# Antibody Fv designs against an Erwiniaceae flavin reductase like domain-containing protein

Target sequence: MTRNAFIHALESGVTGINIIATAGSAGRAGAVVDTLTSVSADRKLLMICLHRDHPLCPIIEENRRFSINVLSEMQKPIAQAFSGPDAQKEGFERGHWTESAAGNLLLHGAIAGFDCQLYHQLALDSHVLLVGEVQTVHRHPGMPLAKQARHYVLIQRDQP

Starting Fv, numbered sequentially along each chain: VH: EVKLVESGGDLVKPGGSLKLSCAASGFDFDDNAMSWVRQTPDKRLEWVATINLGGGYTYYPDSVKGRFTISRDNAKNTLYLQMSSLKSEDTAMYYCARNTENYYFVMDYWGQGTTVTVSS VL: DIELTQSPSSLTVTAGEKVTMSCKSSQSPDDDDGYDSYATWYQQKPGQPPKLLIYWTDIRASGVPDRFTGSGSGRDFTLTISSVQAEDLAVYYCQNEEDYIITFGAGTKLELK

The two are predicted to dock like this:
Amino acid sequence: MTRNAFIHALESGVTGINIIATAGSAGRAGAVVDTLTSVSADRKLLMICLHRDHPLCPIIEENRRFSINVLSEMQKPIAQAFSGPDAQKEGFERGHWTESAAGNLLLHGAIAGFDCQLYHQLALDSHVLLVGEVQTVHRHPGMPLAKQARHYVLIQRDQP
Amino acid sequence: EVKLVESGGDLVKPGGSLKLSCAASGFDFDDNAMSWVRQTPDKRLEWVATINLGGGYTYYPDSVKGRFTISRDNAKNTLYLQMSSLKSEDTAMYYCARNTENYYFVMDYWGQGTTVTVSS
Amino acid sequence: DIELTQSPSSLTVTAGEKVTMSCKSSQSPDDDDGYDSYATWYQQKPGQPPKLLIYWTDIRASGVPDRFTGSGSGRDFTLTISSVQAEDLAVYYCQNEEDYIITFGAGTKLELK
Repeated sequence: MTRNAFIHALESGVTGINIIATAGSAGRAGAVVDTLTSVSADRKLLMICLHRDHPLCPIIEENRRFSINVLSEMQKPIAQAFSGPDAQKEGFERGHWTESAAGNLLLHGAIAGFDCQLYHQLALDSHVLLVGEVQTVHRHPGMPLAKQARHYVLIQRDQP
Repeated sequence: EVKLVESGGDLVKPGGSLKLSCAASGFDFDDNAMSWVRQTPDKRLEWVATINLGGGYTYYPDSVKGRFTISRDNAKNTLYLQMSSLKSEDTAMYYCARNTENYYFVMDYWGQGTTVTVSS
Repeated sequence: DIELTQSPSSLTVTAGEKVTMSCKSSQSPDDDDGYDSYATWYQQKPGQPPKLLIYWTDIRASGVPDRFTGSGSGRDFTLTISSVQAEDLAVYYCQNEEDYIITFGAGTKLELK
């Protein structure tokens, strides 16, 4: 099995687009992530996966907290800003961000916001799994921003 | 720059049907949710319908649910409102509105409106 | 269903005065569902469509002068005009959204003496 065959298989599904953000003594930073998953509903744990060399990793480690902001389809420009060469400046200049009680940055209008304390991190090969314990959640109406096979896609409800 | 031009407003009898259109220009129409909002003769604003970017999800208040259908044609940059079983309380100025970049239910640009009168 | 109550229904003031108007939403049966409540304010001048003024309770729309300030939390929202000018004569509508239902207040009419 080739690396390309593996990646193409992974990309076949539809994924949501999220912004992970952190703020604290190490400063603020954010990135696009599409690896959000639930770990435990009882403990309110979620996790995301980042490349270990990602600049966000040491910042989150120092700040001990992060937010996950699930983007709506109306928020594609925010995802694009965080994917560009000046992401740390241009990203936070798009949309409106409010500091949570825990000190994280929450994006206004995101269809879900998870305000997390860093619960655990696990280094695996080239990547780090970051597990967050969710302190509060915020919800807003909207359809999610989505990708399939590296393309932004529109989700359509199946008719009854 | 941004333009929303409503058309199709008319005088109709109770029980009748009417289809409104809204021509959009000056922005990427398929990147925005769109809404219809009406203003009744007493100047009250009433939300009528919202449709998402692709048209797959539509939202209505109970007062029009089942009687009105919002739709869009992104290839033609056009929003529609199909109204049926019209009642006298549907008499209003109907506005086409663009929803903001970040919020489905905040309307940052409104057209001039088209008048629907339901009268015997 | 949610009702928005705006008060007062009308105001008559002298140019340069500070004006405050209120918007209050009724209680939703499902308040603990993580939905945050936010107010949106529109300005409507005679013969014109409504114009977005404030959204997300306190964010001014593009081109809106900083004499307009939105505030509030929970179910109580306020629009303040720090120094009323002649061009501010309009009806001001608040709007709220809860559970995919949009509700408008009845409006506050602002007039000058």

All structures and binding effects described here are computed predictions, not experimental measurements.

## CDR-L1 and CDR-H2

Light-chain D33A is predicted to be harmless, ranking about level with the starting design. In the parent, this CDR-L1 aspartate forms a salt bridge with target Arg139 and also hydrogen-bonds to it through its backbone. Alanine cannot keep the charge pair, which hints that the salt bridge is dispensable, but the variant's pose is too uncertain to confirm this. The parent is retained.

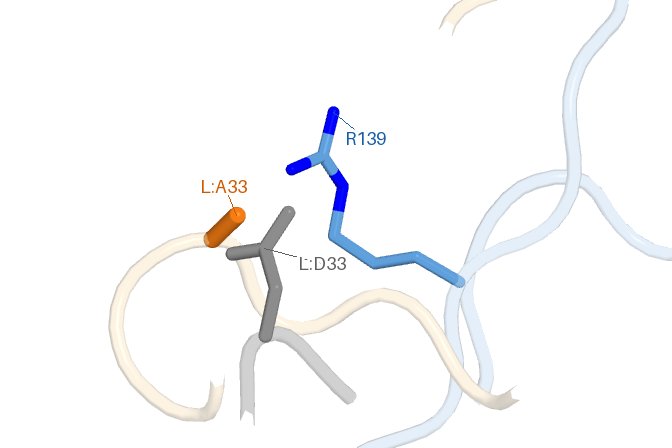
Light-chain D33A beside target Arg139, with the old side chain in gray, the new one in orange and target residues in blue. Only one of the repeated predictions is pictured each time, with dashes for its possible hydrogen bonds; the description keeps to bonds found in a majority of the models.

Heavy-chain G56I/Y57S with light-chain G34D is expected to be a weaker binder. In the parent, heavy-chain Gly56 grazes target Gln156, heavy-chain Tyr57 lies against target Met143 and Arg157, and light-chain Gly34 shares a backbone hydrogen bond with target Arg139. Serine gives up the ring's broad surface, and replacing the glycines could strain either loop. The variant cannot be placed reliably, so these explanations remain tentative, and it is dropped.

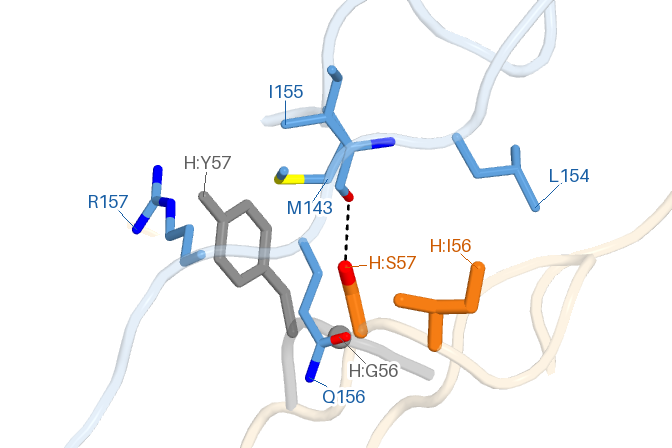
Heavy-chain G56I/Y57S with target Met143, Leu154, Ile155, Gln156 and Arg157.

## CDR-H3 and CDR-L2

With heavy-chain N102F, predicted affinity increases. The CDR-H3 asparagine only brushes the target, around Met74, Gln75, Ile78, Gly95, His108 and Gly109. Phenylalanine settles against target Gln75, Ile78 and Gly95. The likely reason for the gain is that a large nonpolar ring fills space the small amide leaves open, covering the isoleucine and lying close to the glycine backbone. This variant becomes the parent.

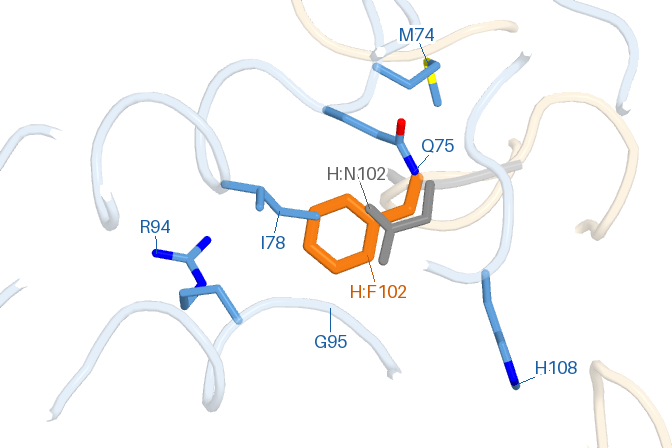
Heavy-chain N102F among target Met74, Gln75, Ile78, Arg94, Gly95 and His108.

Light-chain I59L leaves the modelled interaction about as strong as before. Leucine rests on target His96 just as isoleucine does, so either branched aliphatic side chain seems to suit this CDR-L2 position. Nearby, light-chain Tyr55 loses its hydrogen bond and packing with target His96, and light-chain Trp56 loses its hydrogen bond to target His108. The contacts do not explain why these losses cost so little. Isoleucine stays.

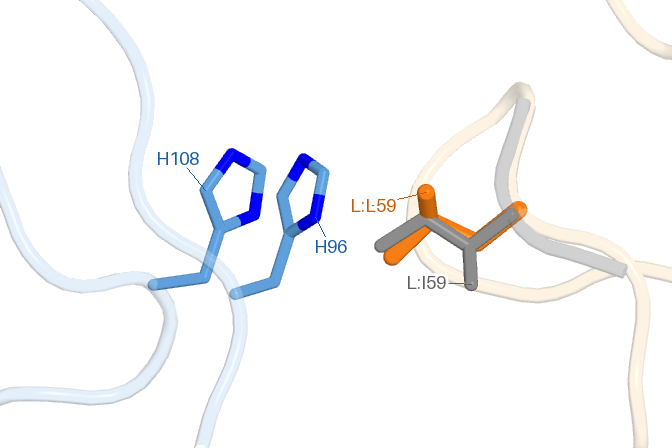
Light-chain I59L with target His96 and His108.

Heavy-chain Y104T makes little difference to predicted affinity. The CDR-H3 tyrosine hydrogen-bonds to target Glu73 and the Met143 backbone and covers target Glu73, Met74 and Gly142, whereas threonine hardly reaches Met74. Meanwhile, heavy-chain Tyr57 gains contact with target Glu73 and Leu154 and a hydrogen bond to the Ile155 backbone, which may compensate. Heavy-chain Phe102 loses contact with target Gln75, and light-chain Tyr55 with target His96. The mutation is not kept.

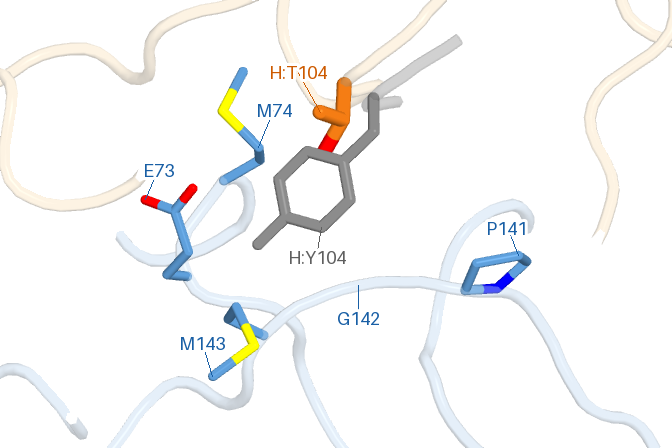
Heavy-chain Y104T with target Glu73, Met74, Pro141, Gly142 and Met143.

The calculation is similarly indifferent to heavy-chain F105S. Phenylalanine sits against target Pro141, while serine makes no lasting contact with the target. The neighboring heavy-chain Tyr104 also lets go of target Glu73 and Met74. Nothing in the contacts offsets these losses, though the result suggests that the ring at 105 is not essential. The parent is unchanged.

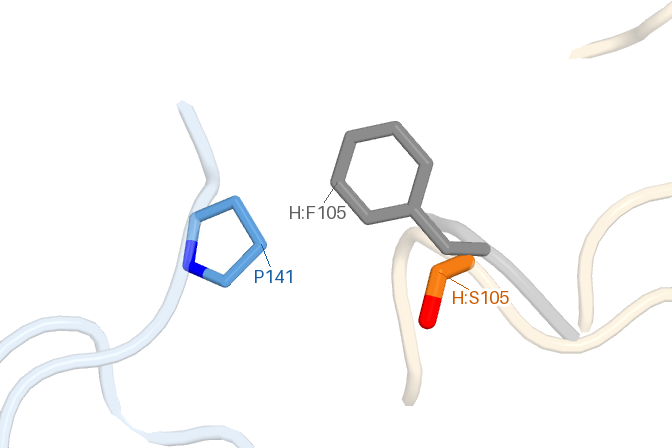
Heavy-chain F105S next to target Pro141.

Heavy-chain G56F/Y103R/F105V is strongly disfavored by the calculation and is discarded. In the parent's heavy chain, Gly56 skims target Gln156 and Gln159, Tyr103 covers target His108 and Gly109, and Phe105 meets target Pro141. No dependable pose emerges for the variant. Since serine is tolerated at 105, the added bulk at 56 or the exchange of a flat ring for a flexible cation at 103 seems the likelier cause, but neither is tested alone.

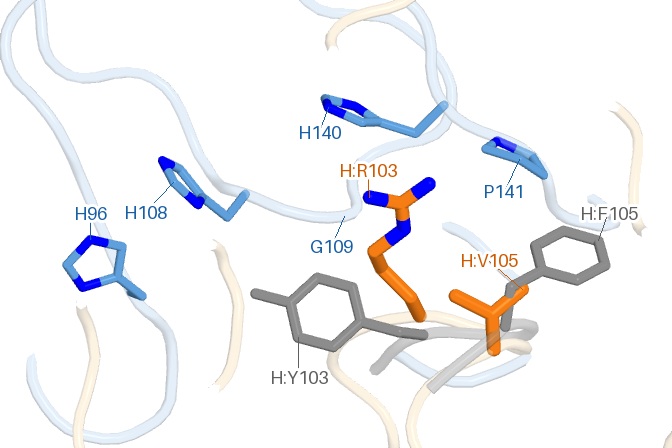
Heavy-chain Y103R/F105V with target His96, His108, Gly109, His140 and Pro141.

Light-chain W56F is predicted to be helpful. The CDR-L2 tryptophan hydrogen-bonds to target His108 and contacts target His108, Gly109 and His140. Phenylalanine gives up that hydrogen bond and lies against target His96 and His108.

Elsewhere, light-chain Asp36 gains packing with target His138 and a backbone hydrogen bond to Arg139. Heavy-chain Tyr57 gains a hydrogen bond to the target Ile155 backbone, while heavy-chain Tyr103 loses contact with target His108. The smaller ring may let the surrounding loops seat better. The mutation is carried forward.

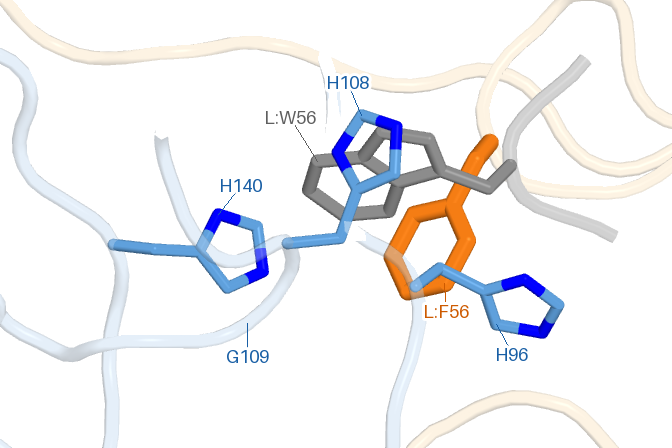
Light-chain W56F with target His96, His108, Gly109 and His140.

## The light-chain loops and the heavy-chain rim

The modelled interaction gets much weaker with light-chain Y38Q. This CDR-L1 tyrosine hydrogen-bonds to target His108 and lies against both His108 and His140, but glutamine holds no stable contact. Light-chain Asp36 also loses backbone hydrogen bonds to target Arg139 and His140, and heavy-chain Tyr57 trades its bond to the target Ile155 backbone for one to Arg157. The ring probably both fits the histidines and supports its own loop, which a flexible amide cannot do. Tyrosine is retained.

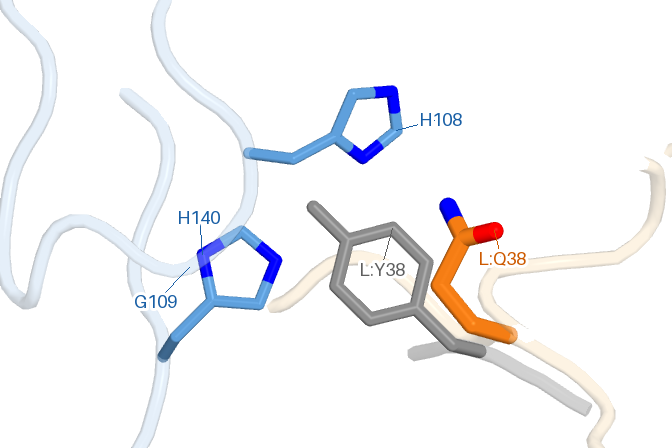
Light-chain Y38Q with target His108, Gly109 and His140.

Heavy-chain G56D/Y104L with light-chain D33A is expected to be a stronger binder. Heavy-chain Asp56 makes firm contact with target Leu154, which glycine only grazes. Heavy-chain Leu104 keeps a nonpolar contact with target Met74 but gives up tyrosine's contacts with Glu73 and Gly142, including the hydrogen bond to Glu73. Light-chain Ala33 has a backbone hydrogen bond to target Arg139 in place of the salt bridge.

Light-chain Gly34, Asp36 and Tyr38 lose hydrogen bonds to target Arg139, His140 and His108, respectively. Better packing may outweigh the polar losses, but no single mutation can be credited, and D33A alone looked neutral in the starting design. All three enter the parent.

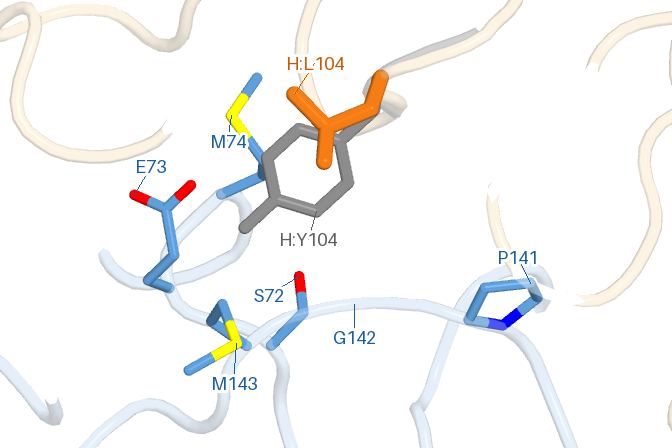
Heavy-chain Y104L with target Ser72, Glu73, Met74, Pro141, Gly142 and Met143.

Predicted affinity decreases sharply for heavy-chain Y57S/T58A with light-chain A33D. In the parent, heavy-chain Tyr57 spans target Glu73, Met143, Leu154 and Ile155 and hydrogen-bonds to the Ile155 backbone. Heavy-chain Thr58 has no persistent target contact, and light-chain Ala33 bonds to target Arg139 through its backbone. The variant's pose is unreliable. Removal of the tyrosine is the most plausible cause, since aspartate at 33 is tolerated earlier, although Y57S is never isolated. The parent stands.

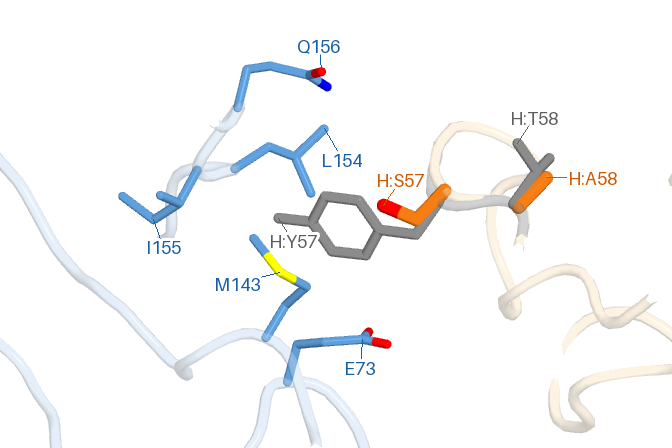
Heavy-chain Y57S/T58A, with the variant laid onto the parent's pose, near target Glu73, Met143, Leu154, Ile155 and Gln156.

## CDR-L3 and accompanying positions

Heavy-chain D56P with light-chain A33V/E97R is predicted to be harmful. Heavy-chain Pro56 preserves the contact with target Leu154, and light-chain Val33 preserves the backbone bond to target Arg139. Light-chain Arg97 reaches target Pro141, whereas the glutamate only brushes His140.

Light-chain Tyr38 regains its hydrogen bond to target His108, but heavy-chain Glu101 loses its salt bridge with target Arg94, and heavy-chain Leu104 comes away from target Met74. Those losses may contribute, though the contacts do not reveal which mutation is responsible. None is kept.

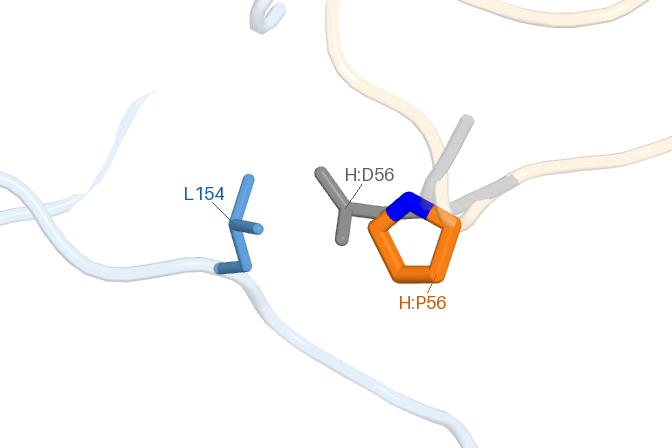
Heavy-chain D56P beside target Leu154.

Light-chain F56Y/D99L/Y100Q is expected to be a far weaker binder. In the parent's light chain, Phe56 rests on target His108 and Asp99 lightly touches target Pro141. Light-chain Tyr100 covers target Pro141 and Gly142 and hydrogen-bonds to the Gly142 backbone. Glutamine removes a flat surface suited to that proline-glycine stretch, and the new hydroxyl at 56 may be hard to accommodate. Without a trustworthy pose these are only possibilities, and the variant is set aside.

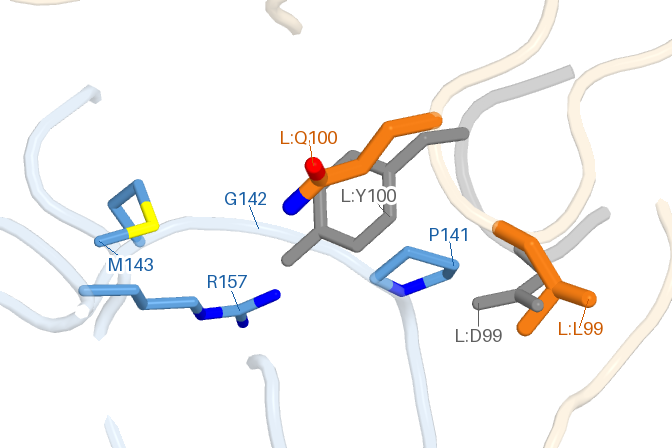
Light-chain D99L/Y100Q with target Pro141, Gly142, Met143 and Arg157.

Heavy-chain F102Y with light-chain E97P/Y100W is favored by the calculation. Heavy-chain Tyr102 keeps phenylalanine's contacts with target Pro77, Ile78 and Gly95 and adds Arg94. Light-chain Trp100 loses the hydrogen bond to target Gly142 but extends the ring's coverage from Pro141 and Gly142 to Met143. Light-chain Pro97, like the glutamate, remains marginal, just reaching target His140 and Pro141.

Heavy-chain Tyr103 gains a hydrogen bond to target His96, light-chain Asp36 gains one to the target Arg139 backbone, and light-chain Phe56 adds contact with target Gly109. The salt bridge from heavy-chain Glu101 to target Arg94 disappears. Broader aromatic coverage plausibly explains the gain, though the mutations' separate effects are unknown. All three are kept.

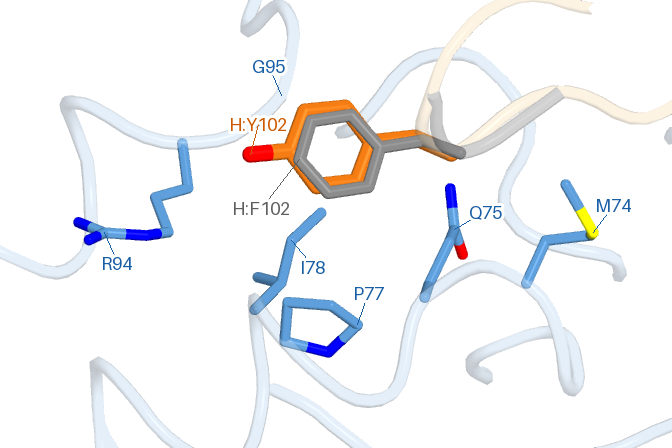
Heavy-chain F102Y with target Met74, Gln75, Pro77, Ile78, Arg94 and Gly95.

## The resulting interface

The best design carries heavy-chain G56D/N102Y/Y104L and light-chain D33A/W56F/E97P/Y100W. It is predicted to bind far more strongly than the starting Fv, with a confidently modelled interface.

Final sequence: VH: EVKLVESGGDLVKPGGSLKLSCAASGFDFDDNAMSWVRQTPDKRLEWVATINLGGDYTYYPDSVKGRFTISRDNAKNTLYLQMSSLKSEDTAMYYCARNTEYYLFVMDYWGQGTTVTVSS VL: DIELTQSPSSLTVTAGEKVTMSCKSSQSPDDDAGYDSYATWYQQKPGQPPKLLIYFTDIRASGVPDRFTGSGSGRDFTLTISSVQAEDLAVYYCQNPEDWIITFGAGTKLELK

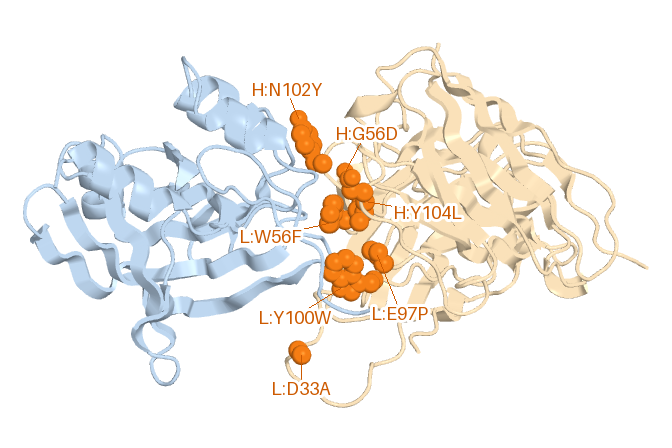
The whole final complex, with the target in pale blue, the binder in pale orange and side chains that differ from the start as orange spheres.

The predictions favor well-fitted aromatic rings. The clearest cases are phenylalanine or tyrosine at heavy-chain 102, over target Ile78 and Gly95, and tyrosine at light-chain 38 with phenylalanine rather than tryptophan at light-chain 56, against target His108 and His140. Combined mutations give less direct support for heavy-chain Tyr57 near target Met143 and Leu154, heavy-chain Tyr103 near target His96 and His108, and light-chain Trp100 along target Pro141 to Met143.

The favored design also keeps nonpolar heavy-chain Ala33, Leu53 and Leu104 around target Met74. Hydrogen bonds join heavy-chain Asn52 to target Glu73, light-chain Tyr55 to target His96, and light-chain Asp36 to target His138 and Arg139. The salt bridges to target Arg94 and Arg139 appear dispensable, and heavy-chain 104 and 105 each tolerate a small residue.

The calculations argue most directly against glutamine at light-chain 38. They also disfavor every combination tried that replaces the ring at heavy-chain 57, heavy-chain 103 or light-chain 100 with a polar, nonaromatic side chain.